# Fitting a nanobody to a DUF493 protein

The target is a small DUF493 domain-containing protein from Bacteroidales. Its binding site combines a helical face rich in aromatic residues, an exposed strand edge and neighbouring loops.

Target sequence: MNGKIEILENDKNQRIDDFYLTFKKKLEEIHTFPSDYVFKFIVSAEQSNIAKVHSIFENADASFSMRDSKNGKYSSITVKAPVSDADDVVIYYRQVAAIDGVMML

Starting nanobody: EVQLVESGGRLVRTGGSLRLSCAASGRTFSIVTMGWFRQAPGKEREVVAAIDLLFGNIWHADFVKGRFTISRDNAKNTVYLQMNSLKPEDTAVYYCAAGAWPSIPESSFKYWGQGTQVTVSS

Modelled complex:
């Protein structure tokens, strides 16, 4: 099982790196930097997940707004933060994507 | 170029169960997100569930209330929608969709299947 897990993890890491390279190129084509960037996420409505998002942007001079789903199962979090370039955006996305159960809006 | 083929739609009784499948082919390594949408007669198409293929995150719309579950088979380019406790209001054409962005809105999905009809009788 260890060999299967390691192979899957290596393939996943390569795909993740390829995704972010493509994402960065797209950001550079369609956005002007420096700018304020608006991040939108959906998380399960657990305090730990909400706290993780806040912690990632803690030193980013960011503003936050949140809205719970009707049944309270999910929270929509909007983060507006100044970014210097596409690399800054990618770094924030990489950190948020590591939170279990996070989806982008 | 990505092609999506749905299967599994049929007539079922209220309270019944059904599993939909979506097979992806072509340049599938560029796909990051897959999802299920549905469109009932006279209504706008709506997202049912989505799965992030890179990070494994799953989202389900509030209206499914735990009755539907999206899943994937890593060994195959296939995504499933398990539908339990079916109601007549679940009657719709169900579409598989895929995109290169880990995002839920319909505009983020570039590739679409032809749809599979699900009909729930009372």
């Amino acid at each position: 099982m260890n060999g299967k897990i390691e192979i899957l993890e290596n393939d996943k890491n390569q795909r993740i790196d390829d995704f972010y390279l493509t994402f960065k190129k797209k950001l550079e084509e369609i956005h002007t930097f420096p700018s304020d960037y608006v991040f939108k996420f959906i998380v399960s409505a657990e305090q730990s997940n909400i706290a993780k998002v806040h912690s990632i942007f803690e030193n980013a001079d960011a503003s936050f707004s949140m809205r719970d789903s009707k049944n309270g199962k999910y929270s929509s979090i909007t983060v507006k933060a100044p970014v210097s370039d596409a690399d800054d955006v990618v770094i924030y996305y990489r950190q948020v994507a590591a939170i279990d159960g996070v989806m982008m809006l | 170029e990505v092609q999506l083929v749905e299967s599994g739609g049929r007539l079922v009784r209220t309270g019944g169960s059904l599993r939909l499948s979506c097979a992806a082919s072509g340049r599938t390594f560029s796909i990051v997100t897959m999802g299920w949408f549905r469109q009932a007669p006279g209504k706008e198409r709506e997202v049912v569930a989505a799965i992030d293929l890179l990070f494994g995150n799953i989202w389900h719309a509030d209206f499914v209330k735990g009755r539907f579950t999206i899943s994937r088979d890593n060994a195959k380019n296939t995504v499933y929608l398990q539908m339990n406790s079916l109601k007549p209001e679940d009657t719709a054409v169900y579409y598989c969709a895929a995109g290169a962005w880990p995002s839920i809105p319909e505009s983020s999905f570039k590739y679409w299947g032809q749809g599979t009809q699900v009909t729930v009788s009372s």

Nothing here has been tested in a lab: all structures and effects on binding are computed predictions. Numbering runs sequentially along each chain, without an antibody scheme.

Initially, the nanobody's CDR1 loop meets target R15, CDR2 reaches from target I16 to Y74, and CDR3 hydrogen-bonds to the backbone of target M104. Each step mutates the best design so far.

## The target's G101 loop and its surroundings

Problem 1: In CDR2, N57 hydrogen-bonds to the backbone of target G101 and V102. Binder V32 grazes target F19, and binder S103 rests against target M104. What do V32W, N57F and S103W do together?

Solution: They rank worse, and no reliable pose emerges. Phenylalanine cannot make asparagine's side-chain hydrogen bonds, though either bulky tryptophan could also be responsible.

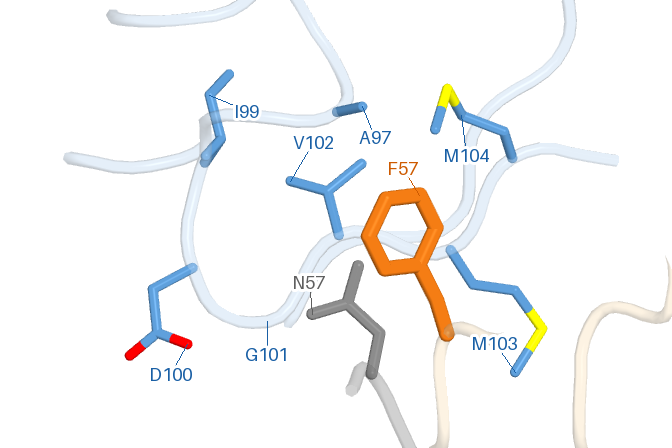
N57F near target G101, V102 and M103, with the old side chain gray, the new one orange and target residues blue. Each close-up shows one of several predicted models, with close polar atoms joined by dashes; the description keeps to bonds found in a majority of the models.

Problem 2: Binder P105, in CDR3, leans on target L105. How does P105Q fare alongside N57S and S103M?

Solution: The trio comes out behind in the prediction, with its placement uncertain. Serine can hydrogen-bond but may be too short to reach the target loop.

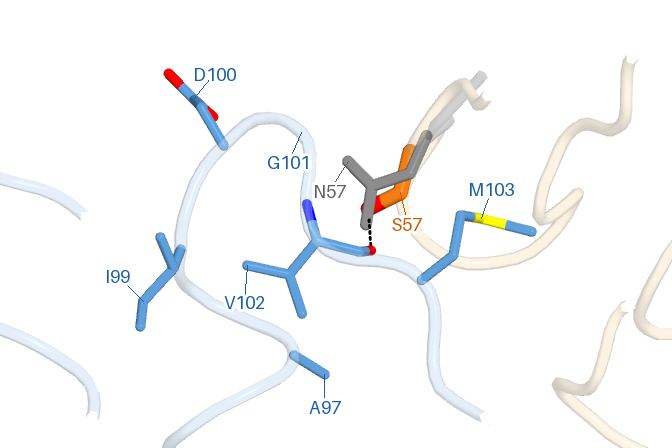
N57S beside target G101, V102 and M103.

Problem 3: Binder P102 touches target F19 and M104 and shares a backbone hydrogen bond with the latter. What happens with N57Y and P102L?

Solution: The calculation disfavors the pair and gives no dependable geometry. Tyrosine may be too large for asparagine's niche.

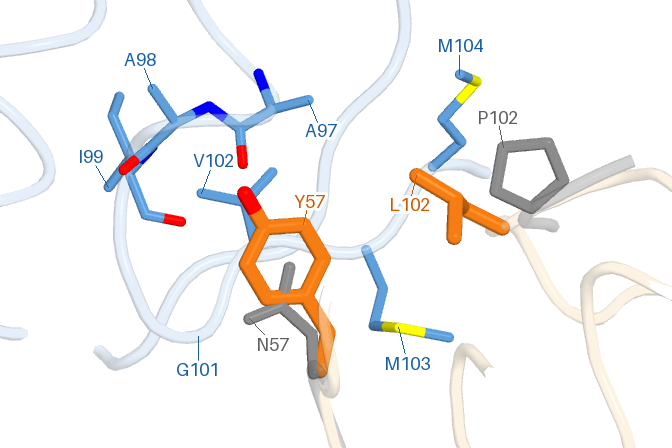
N57Y and P102L laid onto the earlier design's pose, near target G101, V102 and M104.

Problem 4: The backbone of binder I31 hydrogen-bonds to target R15. What about I31Q with N57L?

Solution: This variant ranks worse, without a trustworthy pose. Leucine is about asparagine's size, hinting that the amide matters, although N57 never changes alone.

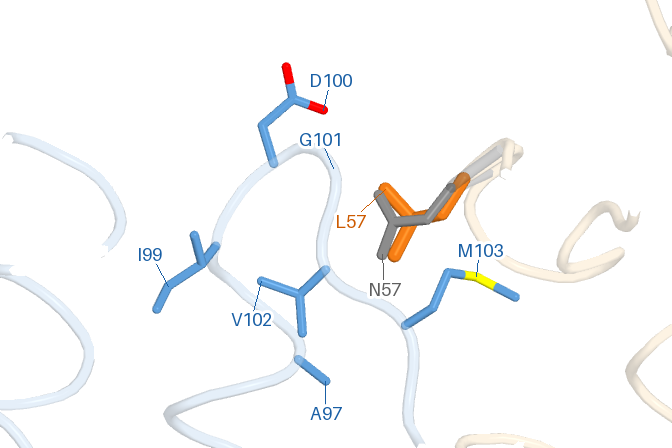
N57L overlaid on the earlier pose, beside target G101 and V102.

## The aromatic helix and the neighbouring strands

Problem 5: In CDR3, W101 lies against target F19 and F23, while binder P105 meets target L105. How do W101R and P105I fare?

Solution: They are predicted to be deleterious. The contacts are unresolved, but a charged arginine plausibly suits this oily patch poorly.

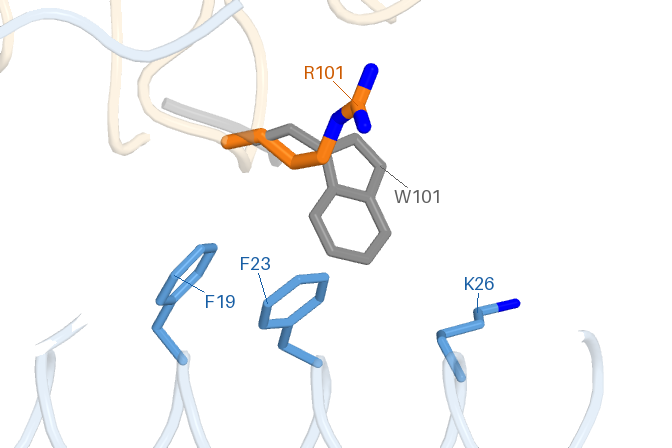
W101R with target F19, F23 and K26.

Problem 6: Binder I58 only brushes target Y74 and M103. What follows from I58M plus S103L, next to target M104?

Solution: The pair comes out behind in the prediction, and no credible pose explains why. The starting nanobody remains the best design so far.

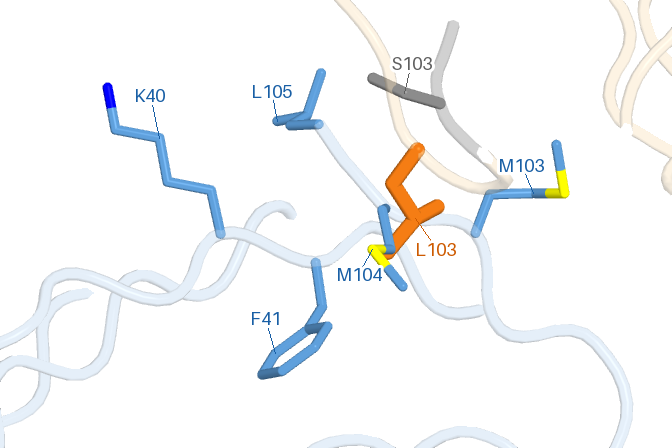
S103L placed on the earlier pose, near target M103, M104 and L105.

Problem 7: In CDR2, F55 nestles among target I16, Y20 and A97. What if F55Y accompanies W101M, facing target F19 and F23?

Solution: The design ranks far better, and both mutations carry forward. Binder Y55 still contacts target I16 and A97 and now hydrogen-bonds to target Y20. Binder M101 keeps target F19 and F23 and also reaches target M104. Either the added hydroxyl or methionine's flexible fit could account for the gain.

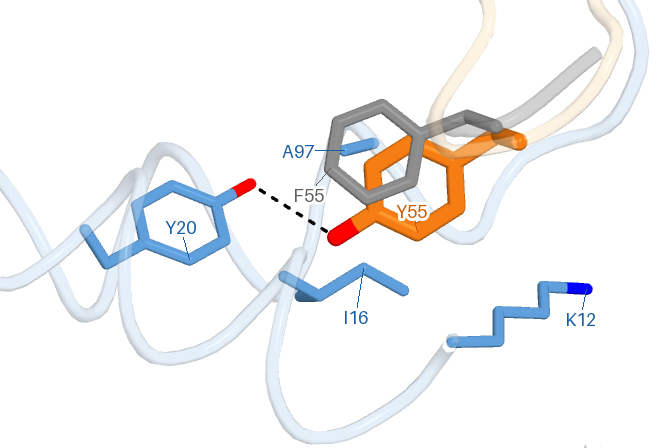
F55Y among target I16, Y20 and A97.

## CDR2 across the site

Problem 8: Binder D52 sits against target M103, and binder W59 covers target I42 and Y74. What do D52N and W59L do?

Solution: The calculation strongly disfavors them and cannot place the nanobody with confidence. Losing the broad indole ring may cost packing in this setting.

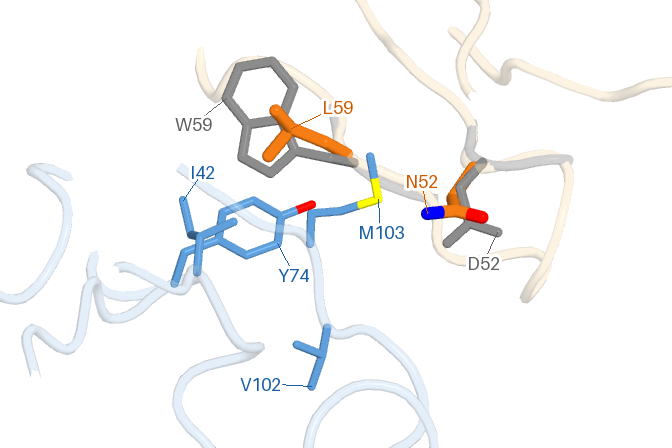
W59L and D52N laid onto the earlier pose, with target I42, Y74 and M103.

Problem 9: Binder Y55 hydrogen-bonds to target Y20, and binder M101 touches target F19, F23 and M104. How do Y55F and M101L compare?

Solution: They rank far worse, with no settled pose. Removing the hydroxyl rules out its hydrogen bond, but branched leucine may also fit less well than methionine.

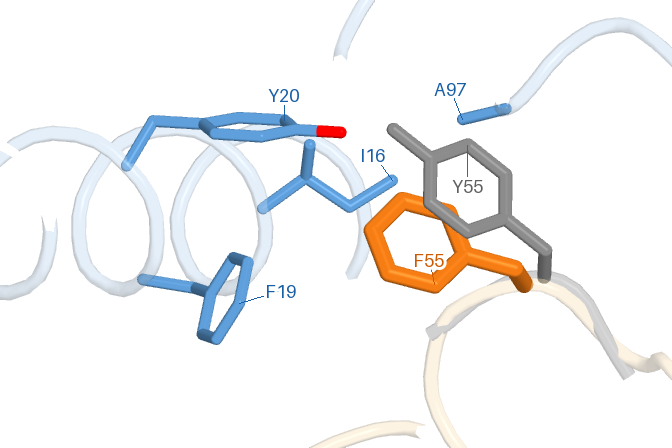
Y55F near target I16, Y20 and A97.

Problem 10: Binder A100 skims target F19. What happens when A100V joins Y55H and S103D, at the contacts with target Y20 and M104?

Solution: The set is predicted to be strongly deleterious, and its geometry is unclear. Histidine may lack tyrosine's reach, and aspartate may bring charge too near a nonpolar surface.

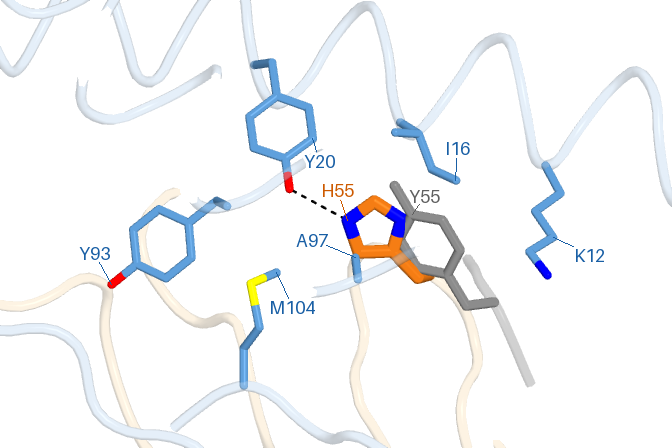
Y55H with target I16, Y20 and A97.

Problem 11: D52E lengthens the side chain at target M103, and Y55W enlarges the ring at target Y20. Where does this pair rank?

Solution: It falls far behind in the prediction. Crowding is a possible cause, though there is no reliable structure to check.

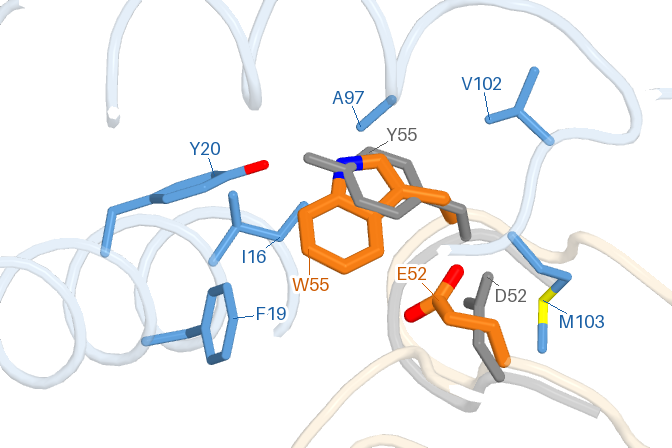
Y55W and D52E near target I16, Y20, A97 and M103.

## CDR3 and the strand edge

Problem 12: Binder W59 covers target I42 and Y74, while binder P102 meets target F19 and M104. What do W59L and P102L do together?

Solution: They rank worse, and the nanobody shifts. Binder L59 now touches target Y74 and M103, and binder L102 moves to target F23 and K26. Binder E44 gains a salt bridge to target K70, but hydrogen bonds to target R15 and G101 disappear, and binder R27 approaches the similarly charged target K26. The costs seem to outweigh the gains.

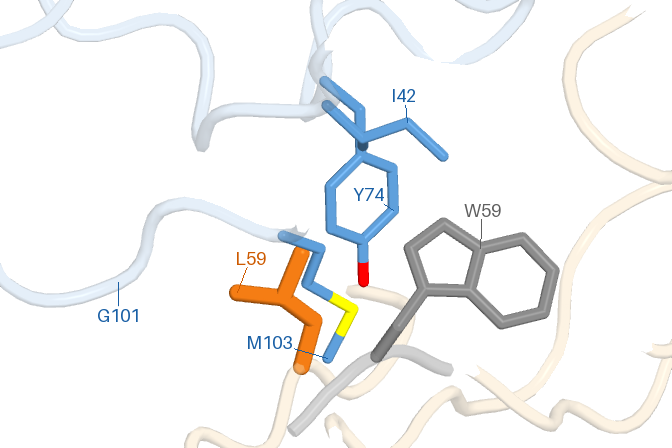
W59L beside target I42, Y74 and M103.

Problem 13: The side chain of binder F29 hardly reaches target R15. How does F29D fare with P102I, at target F19 and M104?

Solution: The pair is disfavored by the calculation. Binder D29 remains peripheral. Binder I102 keeps proline's packing partners but loses the backbone hydrogen bond, and binder S103 comes off target M104. These contacts alone do not establish a cause.

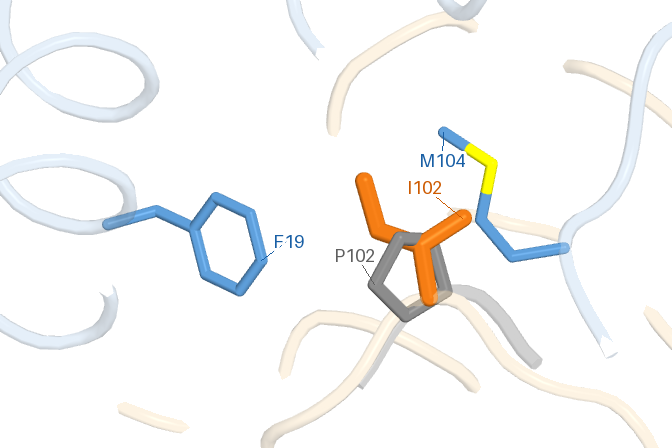
P102I with target F19 and M104.

Problem 14: Binder P105 still rests on target L105. What results from W59L, P102L and P105T?

Solution: The trio comes out ahead in the prediction and becomes the best design so far. Binder L59 contacts target I42, Y74 and M103, and binder L102 stays on target F19 and M104. Binder T105 only grazes target L105, which binder I104 now presses against, while binder M101 leaves target F19.

Only P105T separates this design from step 12, so it makes the difference in this combination, perhaps by freeing CDR3 to accommodate L102. The contacts lost in step 13 are lost here too, so they appear dispensable.

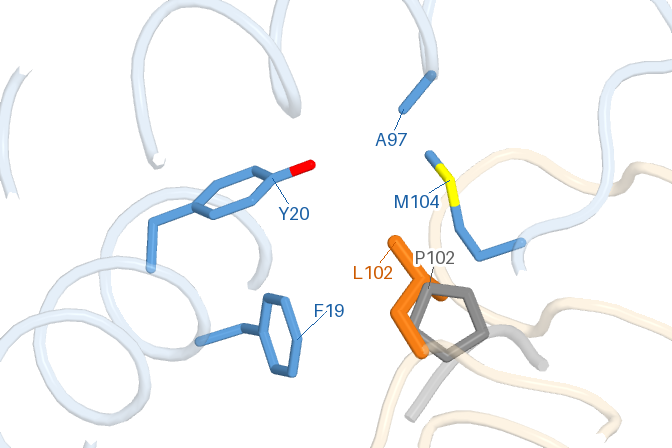
P102L among target F19, Y20, A97 and M104.

## Around target M103 and the R15 helix

Problem 15: Binder D52 lies against target M103, and binder A100 is at the fringe of target F19. What do D52N and A100E bring?

Solution: They are predicted to be beneficial, and both are kept. Each new side chain touches its target neighbour only lightly, so direct contacts explain little. A close approach between binder R72 and target R15, introduced in step 14, disappears, possibly easing repulsion. D52N and W59L, strongly disfavored in step 8, now coexist, suggesting that their effect depends on the surrounding sequence.

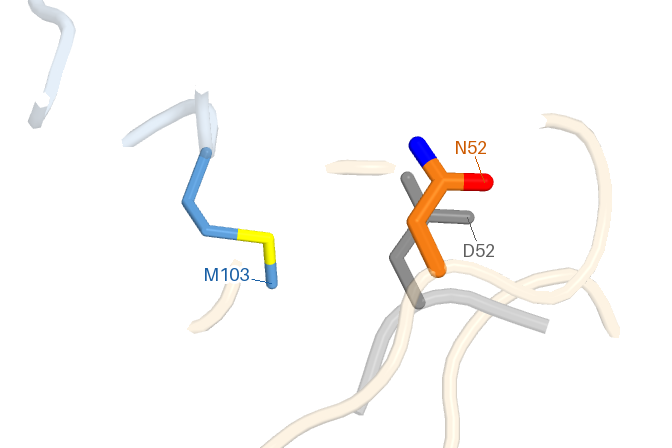
D52N next to target M103.

Problem 16: In CDR1, T28 makes glancing contact with target R15, while binder Y55 engages target I16, Y20 and A97. What about T28R with Y55A?

Solution: The variant ranks far worse and is dropped. Binder R28 stays marginal, and binder A55 retains only a faint contact with target A97. The pose shifts, with binder N57 trading its hydrogen bond to target G101 for bonds to target A97 and I99. Losing the tyrosine is the likelier cause, though added positive charge near target R15 could contribute.

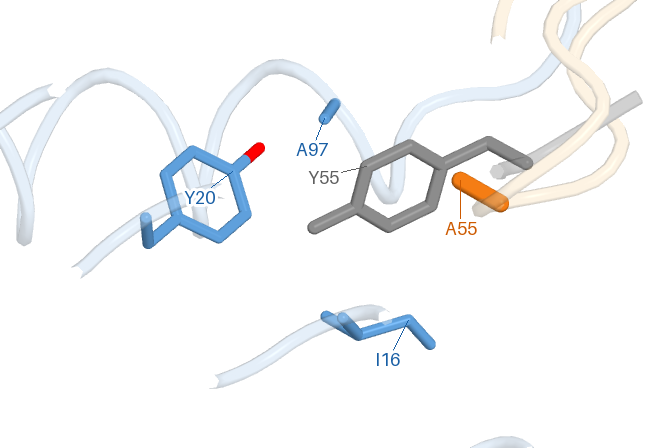
Y55A facing target I16, Y20 and A97.

## The whole interface

The overall best design comes from step 15. It carries D52N, F55Y, W59L, A100E, W101M, P102L and P105T and ranks far better than the start, with moderate confidence in its predicted interface.

Final nanobody: EVQLVESGGRLVRTGGSLRLSCAASGRTFSIVTMGWFRQAPGKEREVVAAINLLYGNILHADFVKGRFTISRDNAKNTVYLQMNSLKPEDTAVYYCAAGEMLSITESSFKYWGQGTQVTVSS

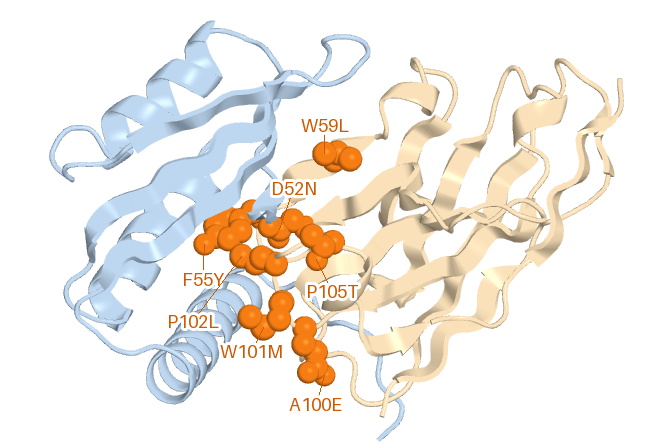
The final complex, with the target pale blue, the binder pale orange and side chains that differ from the start as orange spheres.

In CDR2, the predictions favor tyrosine at 55 to pack against the helix and hydrogen-bond to target Y20, and asparagine at 57 for the target's loop backbone. They also favor nonpolar side chains at binder positions 54, 59, 101, 102 and 104, covering target F19, F23, Y74 and the strand around target M104. The leucines at binder 59 and 102 are favored when threonine replaces proline at binder 105. Binder L54, I104 and the hydrogen-bonding framework residues H60 and D62 are never varied, so their roles rest on modelled contacts alone.

The predictions argue against replacing binder Y55 or N57, putting arginine at binder 101, or making binder 103 bulky or acidic. Each of those changes comes with other mutations, so the individual warnings remain inferences.